The surface this antibody covered was a patchwork of loops, strands and helix, with exposed aromatic and aliphatic side chains bordered by acidic ones. It belonged to a type II toxin-antitoxin system antitoxin of the MqsA family, from the Bacteroidota/Chlorobiota group. The structures and outcomes I describe came from a structural model, and are plausible predictions that have not been checked by measurement.

The target sequence was: MMKKFEYCFLCSGVLVGQQVTKIQTWKGELVGIIENVPAWVCNQCGERYYDAPTLEKIDVLLSKREQPKKNLIVPAYEF

The starting antibody Fv was: VH: EVQLVQSGAEVKKPGESLKISCKGSGYTFTLYWIGWVRQMPGEGLEWLGIISPDGSRTKYSPSFQGQVTISVDKSINTAYLHWSSLKASDTAMYFCARAEFTFTDSGNMPIFSDPWGQGTLVTVSS VL: EIQMTQSPSTLSASVGDRVTITCRASQSIYDYLAWYQQKPGKAPKLLIYKASTLQSGVPSRFSASGSGTEFTLTISGLQPDDFATYYCQQSDSNTIAFGQGTKVEIK

Backbone model:
């Protein structure tokens, strides 16, 4: 069943359930991309909220040397 | 081991500035919100505010808005609480804690999960 | 802003007792309530969230119930480790508040 509307803690906008792509960085460097992450996204301010099980899974994915589904080649430029 | 380690006790005079720190380790720091909680001597807990994992968004308690600044340096997994001008009434124990959101049928609820920092005692006296 | 009131402020009990602590909200907060334990000189520890859900690692002698405006924390078979101060915490869509605390002391 779909969850009821929930309110953003930051701005009281409506949270909308959707899947997002999470870009993970460490000390300014890209360390991974996690696709299809379930999230609630505020329709007013864009803030993303993840529940505890989702955060736990992300942390496990990032902390273990698990086999990625795919690898991306990302160009890096000097300004 | 998942932990938050806070900077040491401070003794300051009114009008001085102060920045205390809260460093996370043993987990992916940029996944979790950080909250700050005050406890005046012999008193209960008071929420100061929370900051988003990347440091871009902050929500302050109305009682403390404009009185402190919360920030994050994600390159060193550290959250900060900063006063530009301390008052004697700022004397208290200050805790940082990892914050999460739980979802109910009616909305979301932030909670201060484990870990909490060990606390930083700030004493402001003439 | 929602006011949270805990009762009693102080409670004297013996090891083995059943104790009950109450938290009341000035308006409905649904199940947006958490309970924390704090020992002197230590950081608080989360016990209960969503009004009745036990945090991982918390002994089963702790239980909680309630919704709306009235919530209870119960310790069945009080242990020496349970003498501490207990706080409820509510949140609504834009703020967080703690109750004033309940100190559980040795009788």

Numbering is sequential along each chain. I call antibody residues heavy or light, so any residue without that label is the target's. At the start, the antibody surrounded the loop residues Phe9 and Leu10, lay against the strand residues Trp40, Glu47 and Tyr49, and reached a helix at Leu55, Ile58 and Asp59. Each candidate was built on the running best and compared with it, and its edits were dropped unless I say they were kept.

The first candidate combined heavy I50F and heavy F103Y. Heavy Ile50, in CDR-H2, had packed against Phe9, and heavy Phe103, in CDR-H3, against Glu6, Trp40, Tyr49 and Asp51. The predicted loss was large. No reliable pose emerged, so I could only guess that a ring replacing the isoleucine crowded Phe9.

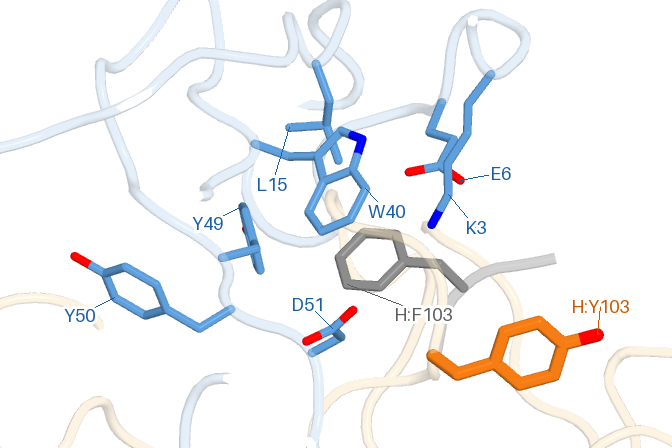
Heavy F103Y is laid onto the earlier pose near Glu6, Trp40, Tyr49 and Asp51, with the old side chain gray, the new one orange and the target blue. Dashes in these pictures mark polar contacts in a single prediction; the text counts only contacts that most of the models share.

Next came heavy F103Y alone, adding a hydroxyl to that same ring. Predicted affinity was essentially unchanged, and the starting design remained the running best. The tyrosine kept Trp40, Tyr49 and Asp51 and hydrogen-bonded to the Tyr49 backbone, but it let go of Glu6, and heavy Thr30 lost its bond to Gln24. These changes may have canceled out. The result also cast suspicion on heavy I50F in the previous pair.

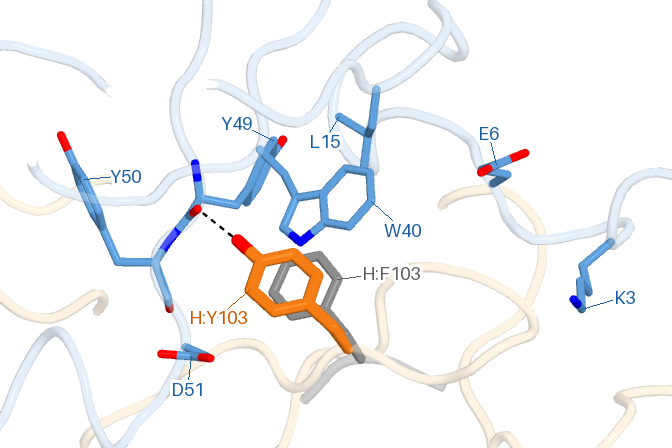
Heavy F103Y is shown with Glu6, Trp40, Tyr49 and Asp51.

Heavy Y32I was then paired with light S93Y. Heavy Tyr32, in CDR-H1, had rested on Leu55, while light Ser93, in CDR-L3, had only grazed Tyr7, Cys8, Phe9 and Ser12. The modelled interface deteriorated, and its geometry became uncertain. Either a shorter reach toward the helix or extra bulk beside the loop could have been responsible.

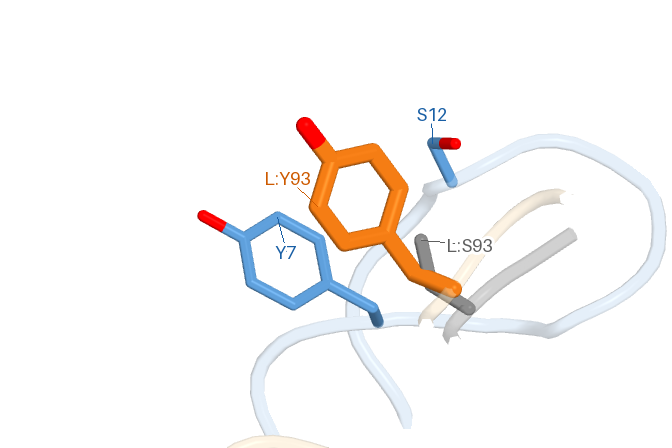
Light S93Y is shown with Tyr7 and Ser12.

Heavy F101R changed a single CDR-H3 residue, whose ring had packed against both Phe9 and Tyr49. Predicted affinity fell sharply. Although there was no dependable pose to inspect, this loss belonged to one edit. A flexible, charged side chain was probably a poor substitute for a flat, nonpolar ring among the target's aromatics.

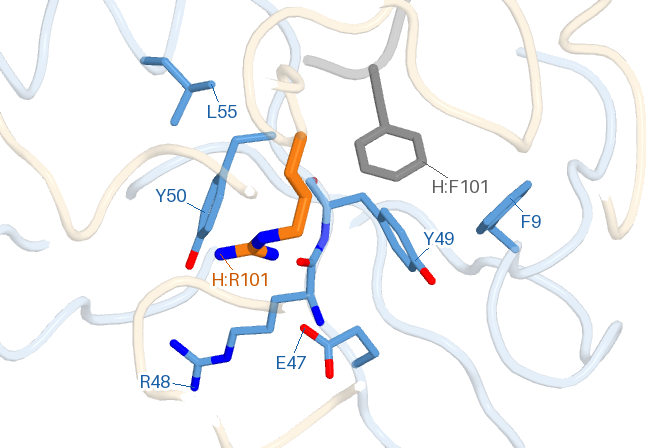
Heavy F101R is laid onto the earlier pose near Phe9, Glu47 and Tyr49.

Another candidate joined heavy P110W to light S93Q. Heavy Pro110, in CDR-H3, had sat against Phe9, which light Ser93 also brushed. This was expected to be a much weaker binder, and the model could not place it with confidence. Tryptophan may have overfilled the space or reshaped the loop, though the glutamine could have contributed.

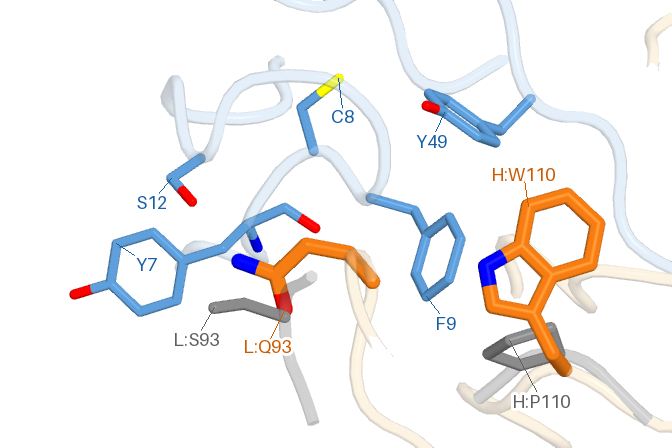
Light S93Q and heavy P110W are laid onto the earlier pose near Tyr7, Phe9, Ser12 and Tyr49.

Heavy L31F and light I96P acted on separate patches. Heavy Leu31, in CDR-H1, had contacted Lys22, Ile58 and Asp59, and light Ile96, in CDR-L3, had contacted Phe9. A large predicted loss followed, with no trustworthy pose. The ring might have fitted poorly against the helix, or proline might have distorted the light-chain loop.

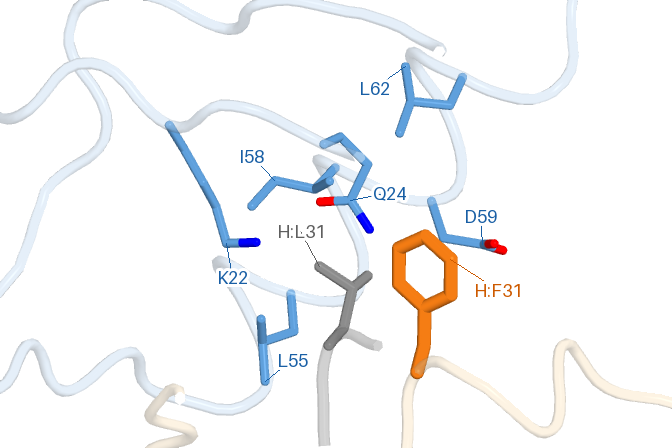
Heavy L31F is shown with Lys22, Ile58 and Asp59.

Then came heavy Y27R with heavy F101Y. Heavy Tyr27 had made only glancing contact with Asp59, whereas heavy Phe101 lay against Phe9 and Tyr49. The modelled interface deteriorated badly, leaving the contacts unresolved. A hydroxyl can be costly to bury, but removing an aromatic that may have supported CDR-H1 was another possible cause.

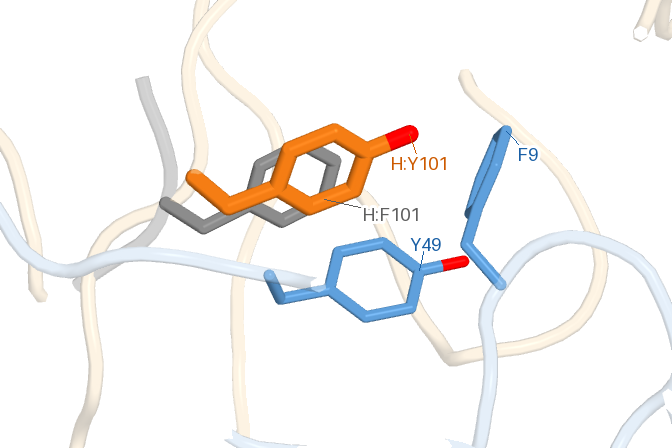
Heavy F101Y is shown with Phe9 and Tyr49.

Heavy L31Y and heavy F101D replaced the leucine touching Lys22, Ile58 and Asp59 and the ring touching Phe9 and Tyr49. Predicted affinity fell steeply, and no convincing pose was found. Aspartate would have put a charge in nonpolar surroundings, as arginine had, although its effect could not be separated from the tyrosine's.

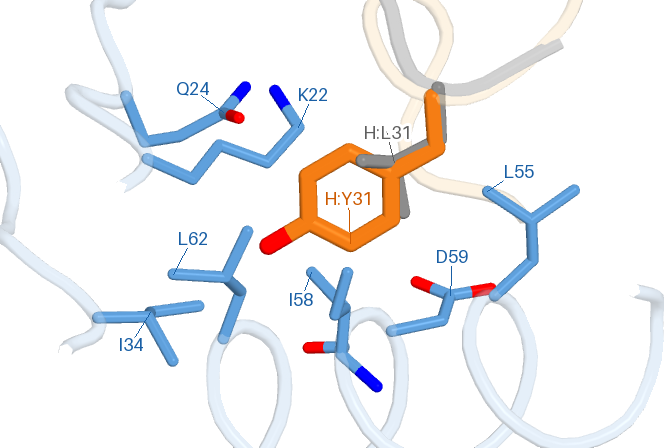
Heavy L31Y is laid onto the earlier pose near Lys22, Leu55, Ile58 and Asp59.

Heavy L31F returned alongside heavy F103L, altering the contact with Lys22 and the helix together with the ring on Trp40 and Tyr49. The candidate was expected to be a weaker binder. Its placement was unreliable, so added bulk at the first site and lost aromatic surface at the second both remained plausible explanations.

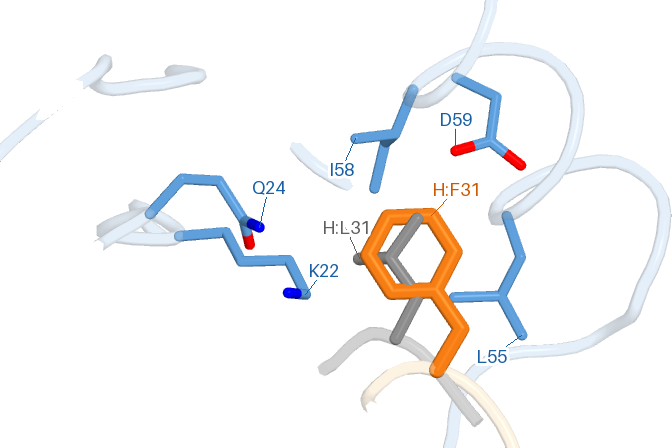
Heavy L31F is shown with Lys22, Gln24, Ile58 and Asp59.

Heavy Y27S, at the tyrosine skimming Asp59, was tried with heavy F103Y, at the ring beside Trp40 and Tyr49. The result was a large predicted loss, without a settled pose. Since heavy F103Y alone had been neutral, the serine was the likelier cause. Heavy Tyr27 perhaps helped shape its loop despite hardly meeting the target.

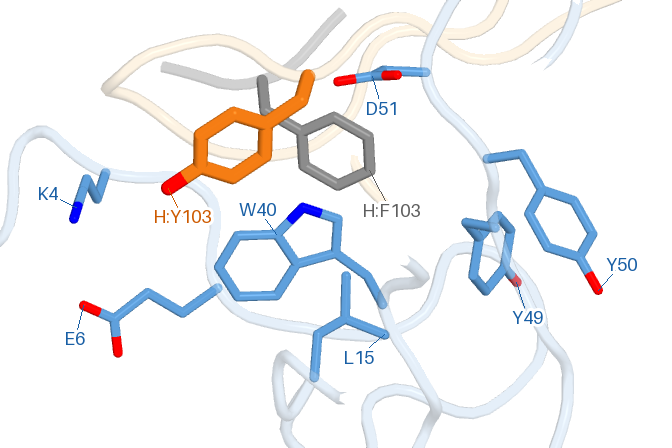
Heavy F103Y is shown with Glu6, Trp40, Tyr49 and Asp51.

Heavy F101Y and light I96K both changed residues that had packed against Phe9. Predicted affinity fell a long way, and the complex could not be modelled confidently. Each edit brought a polar group toward that nonpolar ring, so either could have been at fault.

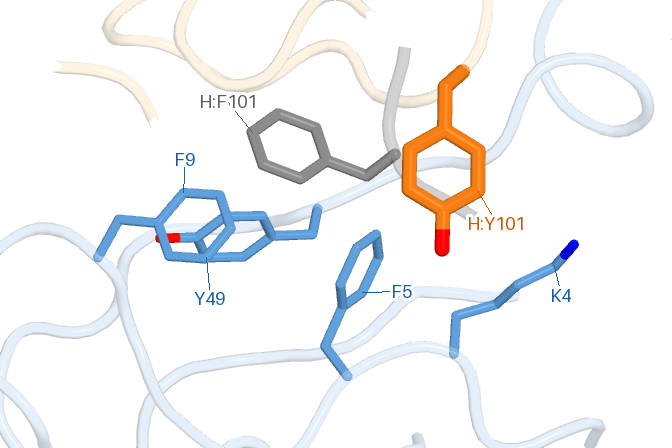
Heavy F101Y is shown with Phe9 and Tyr49.

Heavy F101I and heavy F103Y altered the CDR-H3 rings that shared Tyr49, the former also touching Phe9 and the latter Trp40. The modelled interface deteriorated, again with no firm pose. Given the neutral result for heavy F103Y alone, I inferred that isoleucine, though hydrophobic, lacked the shape needed at heavy position 101.

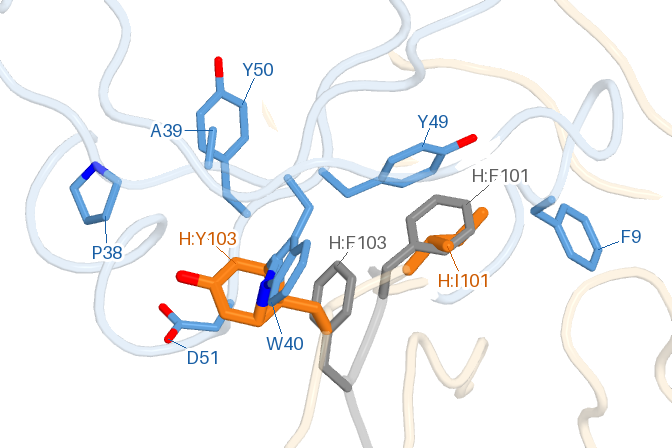
Heavy F103Y and heavy F101I are shown with Phe9, Trp40, Tyr49 and Asp51.

Heavy D54E, in CDR-H2, came with heavy I111V, in CDR-H3. Neither original residue had consistently touched the target. Predicted affinity rose, and both edits were kept in a new running best. The replacements made no stable contact either, but light Tyr30 now packed against Met2 and Lys3. A small shift in the loops was possible, though the contacts did not show how either edit helped.

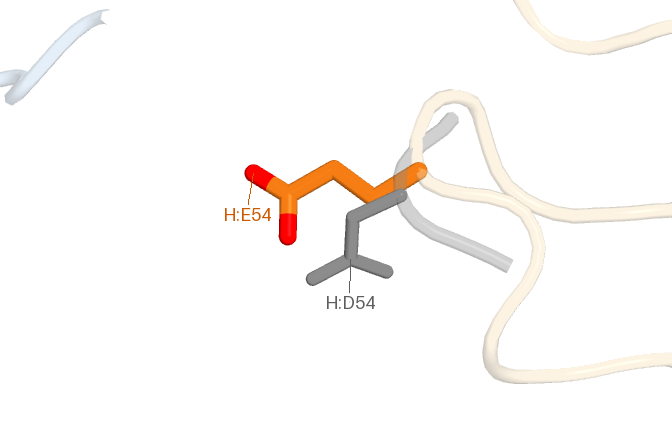
Heavy D54E is shown with no target residue close enough to draw.

On that background, heavy W33F shrank a CDR-H1 ring that had lain against Leu10, Glu47 and Tyr49. The modelled interface improved, and this candidate became the running best. Phenylalanine kept the same partners, while light Tyr30 lost Met2 and Lys3 and light Asn94 lost a hydrogen bond to Ser12. Those changes did not explain the gain, but the smaller ring may have fitted more comfortably.

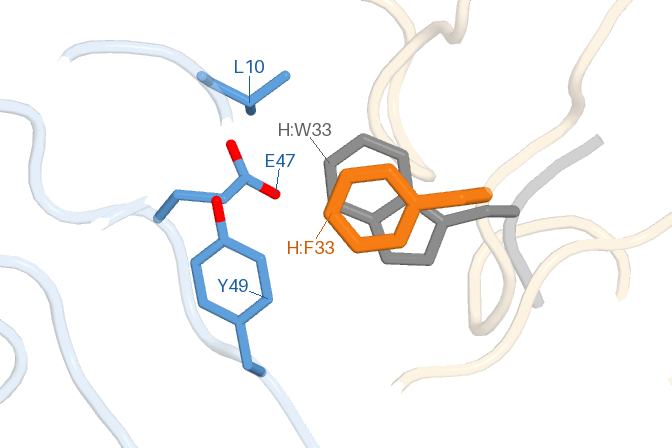
Heavy W33F is shown with Leu10, Glu47 and Tyr49.

Heavy R57H was combined with heavy G107L. Heavy Arg57, in CDR-H2, had packed against Leu10 and Cys45, hydrogen-bonded to the Cys45 backbone and formed a salt bridge with Glu47. Heavy Gly107, in CDR-H3, had brushed Phe5. The pair brought a predicted loss. Histidine kept the packing and hydrogen-bonded to Glu47, but gave up the salt bridge and backbone bond, while leucine merely skimmed Phe5, Glu6 and Tyr7. Elsewhere, heavy Ser52 bonded to Glu47 and heavy Phe103 reached Tyr50, but heavy Thr28 left Leu62. Losing arginine's charge and reach seemed a likely cause, though that edit was never tested alone.

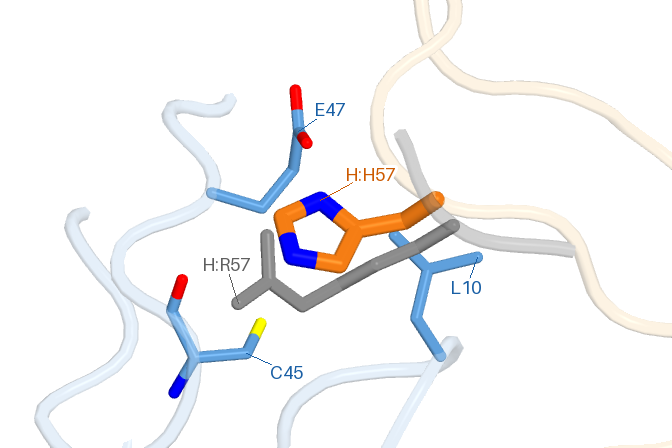
Heavy R57H is shown with Leu10, Cys45 and Glu47.

Heavy D105S and light N94R changed CDR3 residues at the rim, where the aspartate had lightly touched Phe5 and the asparagine Phe9 and Ser12. This candidate was expected to be a stronger binder, and both edits joined the running best. Serine grazed Met2, Lys3 and Lys4, and arginine stayed loosely beside Phe9 and Ser12. New hydrogen bonds linked heavy Lys59 to the Phe9 backbone and the heavy Asn108 backbone to Glu6. The pair may have helped neighboring residues settle against the target loop, but neither edit could be credited separately.

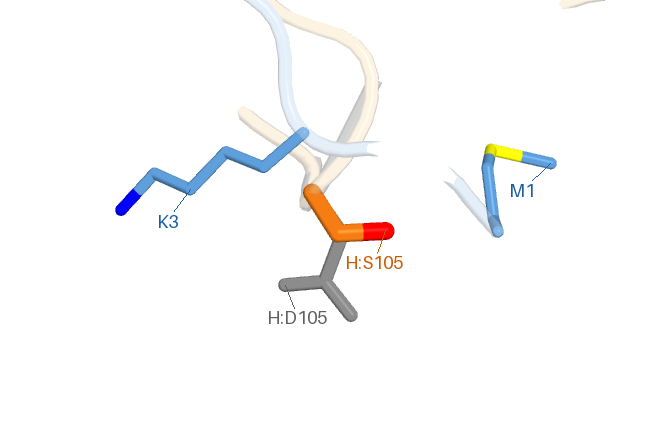
Heavy D105S is shown with Met1 and Lys3.

Heavy F101L and heavy S106I replaced the ring against Phe9 and Tyr49 and a CDR-H3 serine that skimmed Met2, Lys3 and Lys4. Predicted affinity fell. Leucine held Tyr49 but no longer reached Phe9. Isoleucine packed against Lys4, and heavy Asn108 lost its hydrogen bonds to Glu6 and the Tyr7 backbone. The missing Phe9 contact suggested again that phenylalanine's shape mattered, although the isoleucine may also have disturbed the loop.

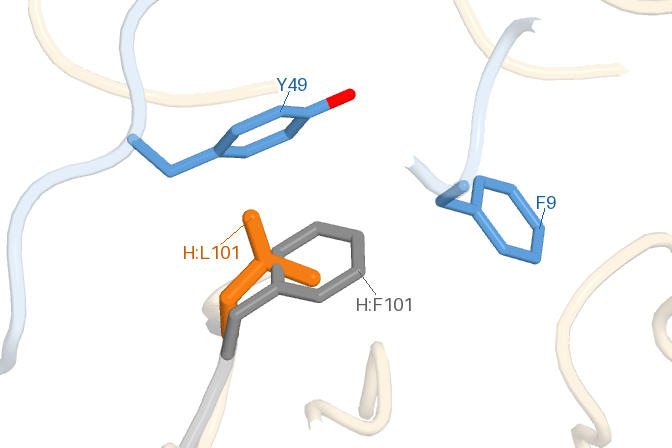
Heavy F101L is shown with Phe9 and Tyr49.

Heavy P53N was paired with light D31W. Heavy Pro53, in CDR-H2, had just reached Glu47, and light Asp31, in CDR-L1, had no lasting target contact. The modelled interface deteriorated. Neither new side chain engaged the target steadily. Heavy Leu31 shifted from Asp59 to Leu55, heavy Tyr32 bonded to Asp59 and heavy Ser52 to Glu47, while the heavy Asn108 backbone lost its bond to Glu6. These mixed changes gave no clear explanation, though removing proline may have loosened CDR-H2.

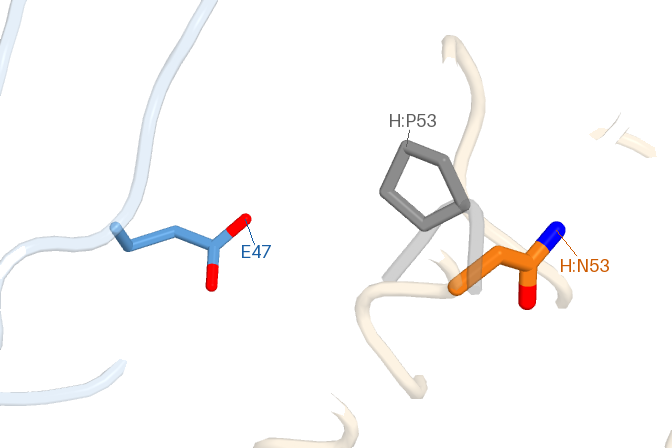
Heavy P53N is shown with Glu47.

The overall best therefore carried heavy W33F, D54E, D105S and I111V, together with light N94R. It was expected to be a much stronger binder than the starting design, although confidence in its modelled interface was only moderate.

Its sequence was: VH: EVQLVQSGAEVKKPGESLKISCKGSGYTFTLYFIGWVRQMPGEGLEWLGIISPEGSRTKYSPSFQGQVTISVDKSINTAYLHWSSLKASDTAMYFCARAEFTFTSSGNMPVFSDPWGQGTLVTVSS VL: EIQMTQSPSTLSASVGDRVTITCRASQSIYDYLAWYQQKPGKAPKLLIYKASTLQSGVPSRFSASGSGTEFTLTISGLQPDDFATYYCQQSDSRTIAFGQGTKVEIK

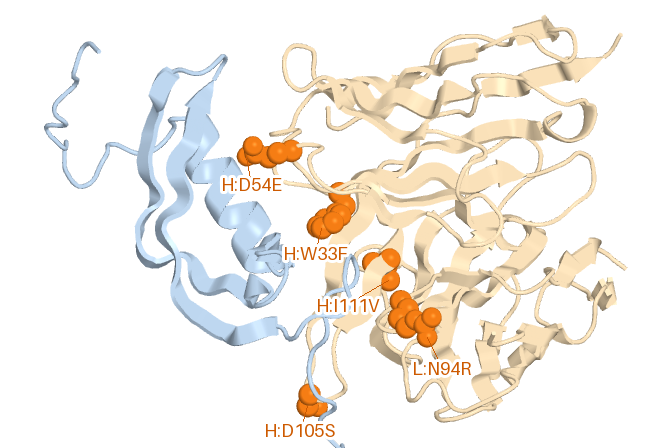
The final complex shows the target in pale blue and the antibody in pale orange, with side chains that differ from the start as orange spheres.

So what did this target want? The predictions favored a close, mostly nonpolar enclosure for Phe9, formed by heavy Trp47, Ile50, Phe101 and Pro110 and light Ile96. They favored phenylalanine at heavy 101, spanning Phe9 and Tyr49, and phenylalanine over tryptophan at heavy 33, against Leu10, Glu47 and Tyr49. At heavy 103, beside Trp40 and Tyr49, phenylalanine and tyrosine served about equally.

Around that center, the favored design kept heavy Arg57 for its salt bridge to Glu47, and heavy Lys59 and Asn108 for hydrogen bonds to the target loop. On the helix, heavy Thr28 bonded to Asp59, heavy Leu31 packed against Ile58, and heavy Tyr32 covered Leu55.

The predictions argued most directly against a charge at heavy 101. With less certainty, because the edits came in pairs, they also discouraged other replacements there, bulk or polarity around Phe9, aromatics at heavy 31, and removal of heavy Tyr27 or Arg57. The predicted gains came from trimming one ring and from changes at or beyond the rim, with the enclosure around Phe9 left intact.